Client: How can a nanobody grip a site where greasy leucines lie among long, charged lysines? The target is a FAD-binding FR-type domain-containing protein from Bacteroidia.

Target: MATISKAKVLSIKEHGSEIREYTFLLEKNHYFEAGSFLQLTLEQKEEYTRWPDSRNFSIASAFSEAGTIKLVIEKVGVYTTRIFNELSVGSVCTVKYAFGDFLLPFFDKTAPVCCIAGGTGIAPILSFCEQLQREHQSNRLHVYYSFKNEAEQQGVEILKTMVPPSQLHLFCTRQALHNLPNRRMDWNDIQQSKLDLKQAHFYICGGESFTSYFRKNLNEVGAANIYTDEW

Starting nanobody: EVQLVESGGGLVQAGGSLRLSCAASGFTISEAVSTWYRQAPGKEREWVAAIFSDGSTMYADSVKGRFTISRDNSKNTVYLQMNSLKPEDTAVYYCNVLIIESTGLIPDYWGQGTQVTVSS

This is the structural model for those sequences.
Amino acid sequence: MATISKAKVLSIKEHGSEIREYTFLLEKNHYFEAGSFLQLTLEQKEEYTRWPDSRNFSIASAFSEAGTIKLVIEKVGVYTTRIFNELSVGSVCTVKYAFGDFLLPFFDKTAPVCCIAGGTGIAPILSFCEQLQREHQSNRLHVYYSFKNEAEQQGVEILKTMVPPSQLHLFCTRQALHNLPNRRMDWNDIQQSKLDLKQAHFYICGGESFTSYFRKNLNEVGAANIYTDEW
Amino acid sequence: EVQLVESGGGLVQAGGSLRLSCAASGFTISEAVSTWYRQAPGKEREWVAAIFSDGSTMYADSVKGRFTISRDNSKNTVYLQMNSLKPEDTAVYYCNVLIIESTGLIPDYWGQGTQVTVSS
């Protein structure tokens, strides 16, 4: 059941001019599964008999008893521009959570979890990383993450902390960075992992063309467990 | 090492007042977000009040106007002044501190809790 809560901005971390990482303190802290998303509204009301205009964001953190959540927000239109302009540290907005089916496998606690993310599609993957670390299962994580440039590498420090180094694969498409491919990630990159296609769980999050490309290739080789989240 | 020591709980009649204290060591309280939570028997832990590093405060609707969170930087201590207490305020009250690291990680620390019982 979805919960409506006030959310106060604790911090804002800028990743260039177009991407921000917001940390909020929730007034009403209820359990949510890693990979869930919320609806954020800037409209303040005493009661929400009708849910106002809002935007969906994947929760970029795992459930915390302290009531904190993180969002990775890209400025892509009028409403996200309002978010950047209206929410500063100490500001209050309202969220409704939790939604979505892009979740870690309930009954499989041993198979590899292979995450394929583009841009802000890294957000639910960060939530998976935190959850699996708490469960002492970080060795299951394989992360393939493509971002535009050094400024827009949101969450990379957290990924380096939580994902085994040999299982973390970073791609920077629009800037040459030391020891990183300066190109788009493709299917050949995933094939080199040699993961067991029958057991591994493949999670794909990014734009429509990105997700369609990797889903198609995984289907063609007979991967058993494929999950997609489009934004 | 970060440590939080809570005190001030007890038994009080409805309409009465209590002041909870959370004494901190191992970090500077003014640089962190300090929060009081409470948990009644058989219920989920719920957020009550927070004081932010800039001194601003936030309260749950159920306690606005009755509870005041504050801190004393010289004593490295956070307080919760609870006035006009009601039986539904009966709970174990927990102090929580959030430290926002430059990495983006937010380690948090909890006290062991202090019992507040409000009799009718």

Consultant: It has to cover exposed carbon, largely on strands, while leaving polar groups with water or hydrogen-bond partners. Numbering is sequential along each chain, not an antibody scheme. All structures and outcomes here are computed: plausible, but unverified by measurement.

Client: How does S102R in the binder look for binding?

Consultant: Poor; predicted binding deteriorates. S102 in CDR3 only grazes the target's K13, and the mutant has no reliable pose. Placing arginine near lysine may cause repulsion.

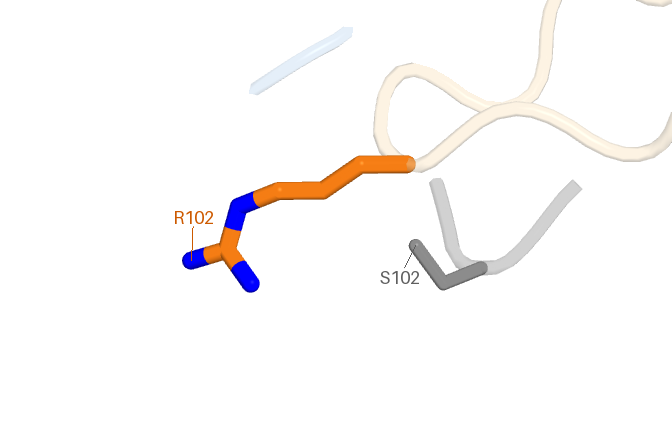
S102R, with no target residue near enough to draw; close-ups show old side chains gray, new ones orange and target residues blue. These views use one predicted model apiece and draw its polar contacts as dashes; only those that persist from model to model count as bonds in the text.

Client: Assess whether M58Y/I100Q is likely to gain or lose affinity.

Consultant: Likely to lose a great deal. M58 in CDR2 rests against the target's K8, and I100 in CDR3 against its L10 and S11. The mutant cannot be placed confidently. Either a rigid ring or a polar amide could spoil that nonpolar packing.

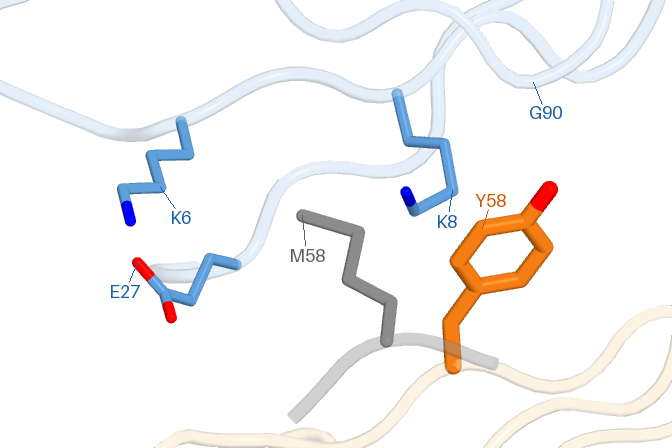
M58Y with target residues K6, K8, E27 and G90.

Client: Can G104D/D108I out-bind the starting design?

Consultant: No, it is predicted to fall far short. In CDR3, G104 hydrogen-bonds through its backbone to the target's K70, while D108 contacts target A66. No dependable pose remains, and either mutation could be responsible.

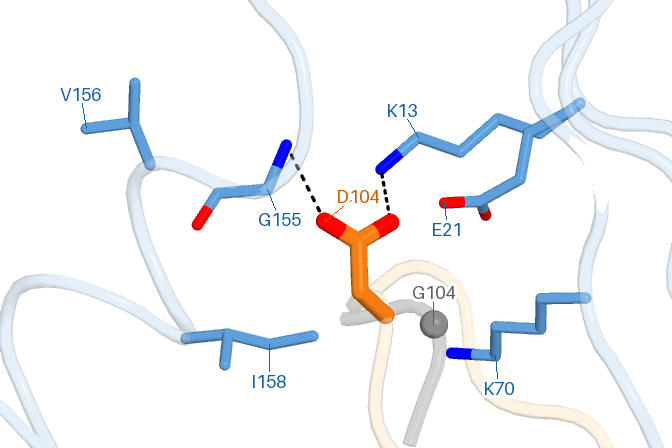
G104D with target residues K13, E21, K70, G155, V156 and I158.

Client: Help me understand how V33I/Y59H affects recognition.

Consultant: Modelled recognition looks essentially the same. Isoleucine at CDR1 position 33 covers the target's L10, as valine does. Y59 in CDR2 skims target E27, whereas histidine makes no lasting contact. The binder's T57 also loses its backbone hydrogen bond to target K8. The starting design remains the current lead.

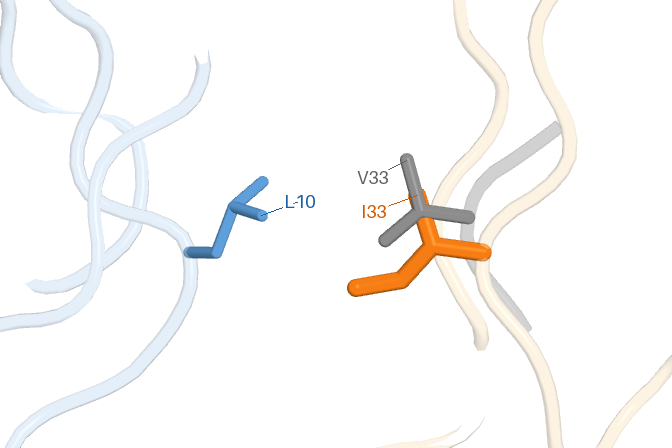
V33I with target residue L10.

Client: Is S56G/G104R likely to strengthen binding?

Consultant: No, it probably weakens it greatly. S56 in CDR2 brushes the target's K8, and G104 bonds to its K70; the mutant finds no convincing pose. Arginine might repel that lysine, though glycine could also loosen CDR2.

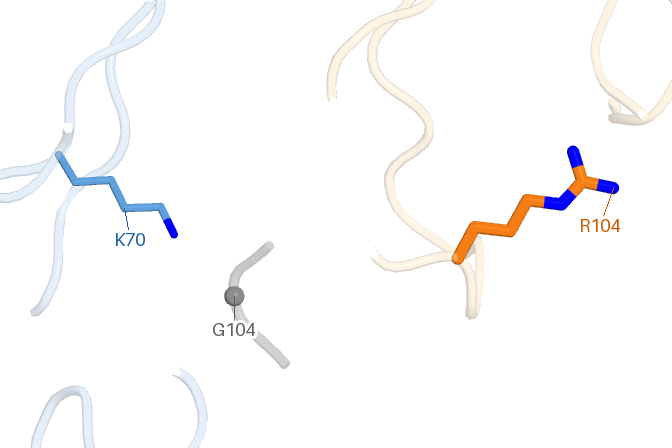
G104R, laid onto the earlier design's pose, with target residue K70.

Client: How does L98V look for binding?

Consultant: Promising: predicted binding improves. Both side chains at this CDR3 position sit against the target's T68. With valine, the binder's I106 reaches T68 too, although T57 loses its backbone bond to target K8 and framework W110 leaves target A66. The shorter side chain may let the loop settle better. This becomes the current lead.

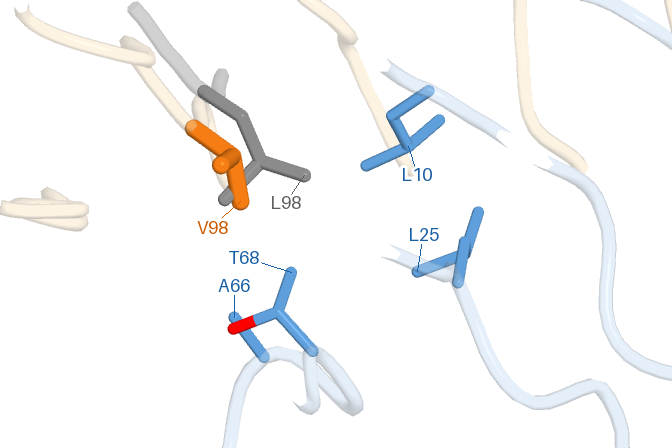
L98V with target residues L10, L25, A66 and T68.

Client: Would G104N/L105Y gain or lose affinity?

Consultant: It is expected to lose heavily. In the current lead, G104 bonds to the target's K70 and neighbouring L105 leans on its helix residue I158. The mutant has no trustworthy pose, perhaps because added bulk crowds the loop.

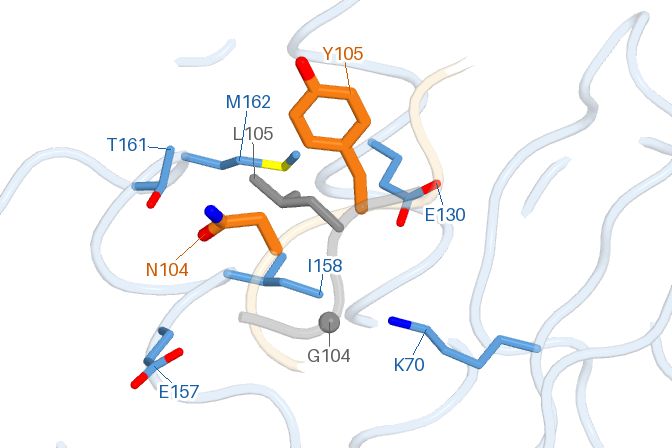
G104N/L105Y, laid onto the earlier design's pose, with target residues K70, E130, E157, I158, T161 and M162.

Client: Can S56A/V98T out-bind the current lead?

Consultant: No, it falls short in the prediction. Alanine removes the hydroxyl with which S56 now hydrogen-bonds to the target's K8. Threonine, shaped like valine but more polar, scarcely reaches target T68. The binder's F52 slips off target K8 and L25, and I100 off S11. Fresh framework contacts, W47 with target L25 and W110 with A66, apparently cannot compensate.

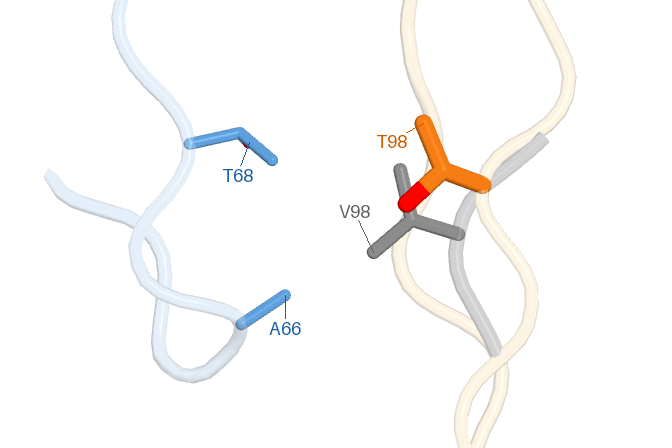
V98T with target residues A66 and T68.

Client: What does F52I/T103Y do to recognition?

Consultant: Predicted recognition suffers badly. F52 in CDR2 spans the target's K8, L10 and L25, while T103 in CDR3 lightly meets its K13, E157 and I158. With no credible pose for the mutant, I cannot separate losing one ring from adding another.

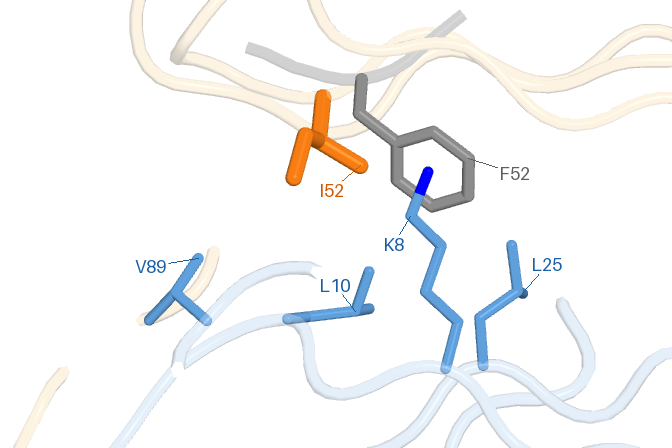
F52I with target residues K8, L10, L25 and V89.

Client: Is G104N alone likely to strengthen binding?

Consultant: No, it probably weakens it sharply. Glycine's backbone bond to the target's K70 gives way to an uncertain pose, and here one mutation suffices. The loop may need glycine's small size or its access to unusual backbone angles.

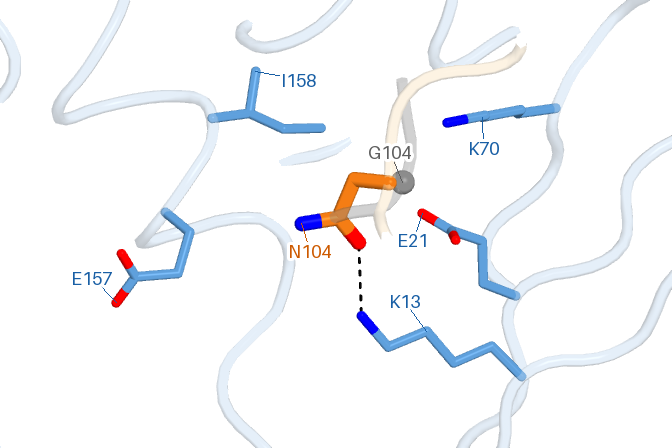
G104N with target residues K13, E21, K70, E157 and I158.

Client: How does G104I/D108S look?

Consultant: Very poor; modelled binding drops steeply. The current lead meets target K70 through G104 and A66 through D108, but the mutant cannot be positioned reliably. Branched isoleucine could strain a loop suited to glycine, though serine's share is unknown.

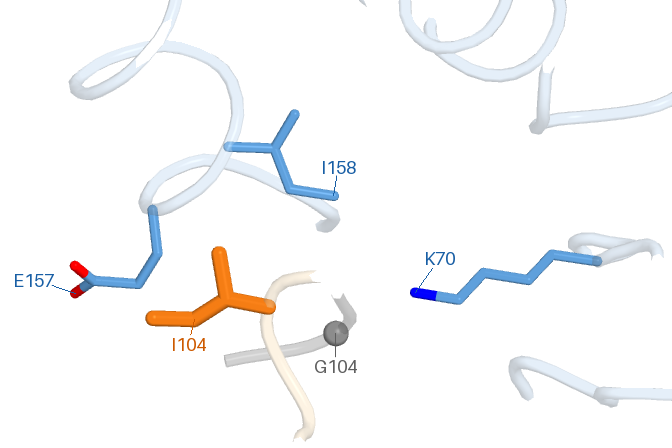
G104I with target residues K70, E157 and I158.

Client: Assess V33T/F52V for affinity.

Consultant: Likely to gain substantially. T33 keeps valine's contact with the target's L10. V52 still covers target K8 and L10 but gives up L25. The binder's D54 gains target V89, while I106 leaves T68. Removing the ring may let CDR2 sit closer, but neither mutation can be credited alone. Both join L98V in the current lead.

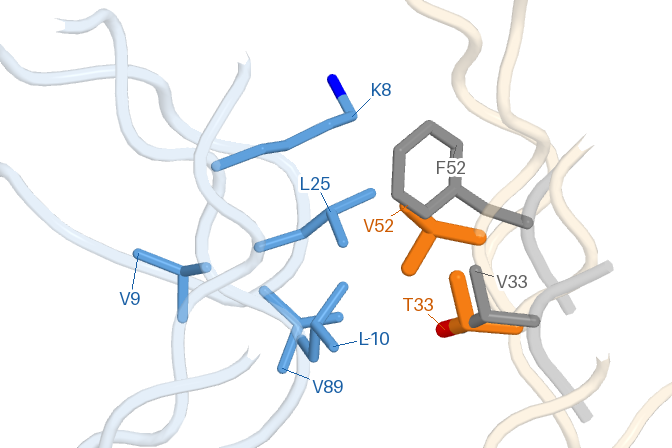
V33T/F52V with target residues K8, V9, L10, L25 and V89.

Client: Can V52I/D108A out-bind the current lead?

Consultant: Yes, it is predicted to. I52 retains the target's K8 and L10, A108 has only a glancing contact with target A66, and the binder's I106 regains T68. Isoleucine may fill the space better, or removing aspartate may ease repulsion from target E65. Both mutations carry forward. Isoleucine's fit here suggests that the earlier F52I/T103Y loss reflects tyrosine or the different background.

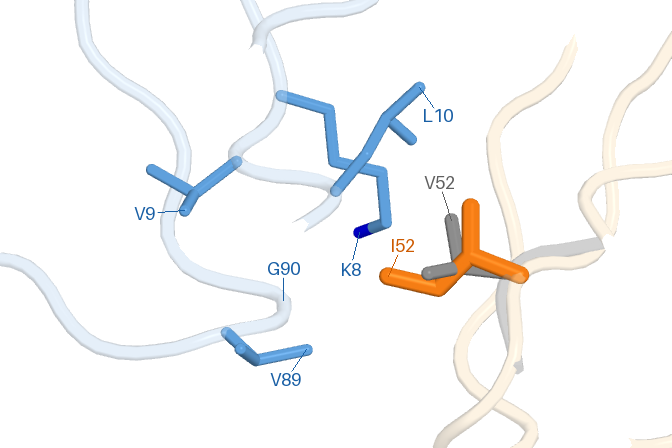
V52I with target residues K8, V9, L10, V89 and G90.

Client: I wonder how S53T/G104N affects recognition.

Consultant: Computed recognition suffers severely. S53 in CDR2 grazes the target's L10 and V89; threonine grazes only V89. N104 keeps the backbone bond to target K70 and adds a hydrogen bond to E21. The binder's I52 gains target V89 and T57 regains K8, but S102 loses its backbone bond to target K13. These contacts hardly explain so large a loss, though loop strain might.

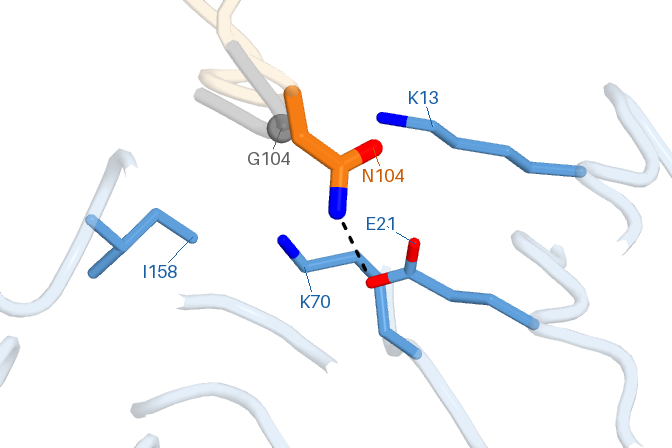
G104N with target residues K13, E21, K70 and I158.

Client: Which design is best overall?

Consultant: V33T/F52I/L98V/D108A, which has a confidently modelled interface and is predicted to bind far better than the start.

Final nanobody: EVQLVESGGGLVQAGGSLRLSCAASGFTISEATSTWYRQAPGKEREWVAAIISDGSTMYADSVKGRFTISRDNSKNTVYLQMNSLKPEDTAVYYCNVVIIESTGLIPAYWGQGTQVTVSS

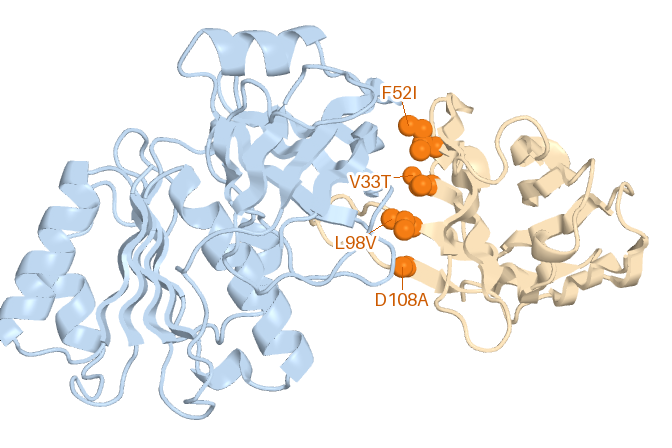
The final complex, with the target pale blue, the binder pale orange and side chains differing from the start as orange spheres.

Client: What does this target want from a binder?

Consultant: The predictions favor compact, branched side chains over its strands: binder T33, I52 and I100 around target L10, and nonpolar V98 and I106 against T68. Binder M58 and the hydroxyl of S56 engage target K8, while framework W47 and W110 cover its E27 and E65/A66 loops. Small alanine is acceptable at binder position 108.

They also favor keeping S102 and G104, whose backbones bond to target K13 and K70. Avoid arginine at 102 and, above all, replacing G104: every mutant that does so fares far worse in the predictions, even when it gains hydrogen bonds.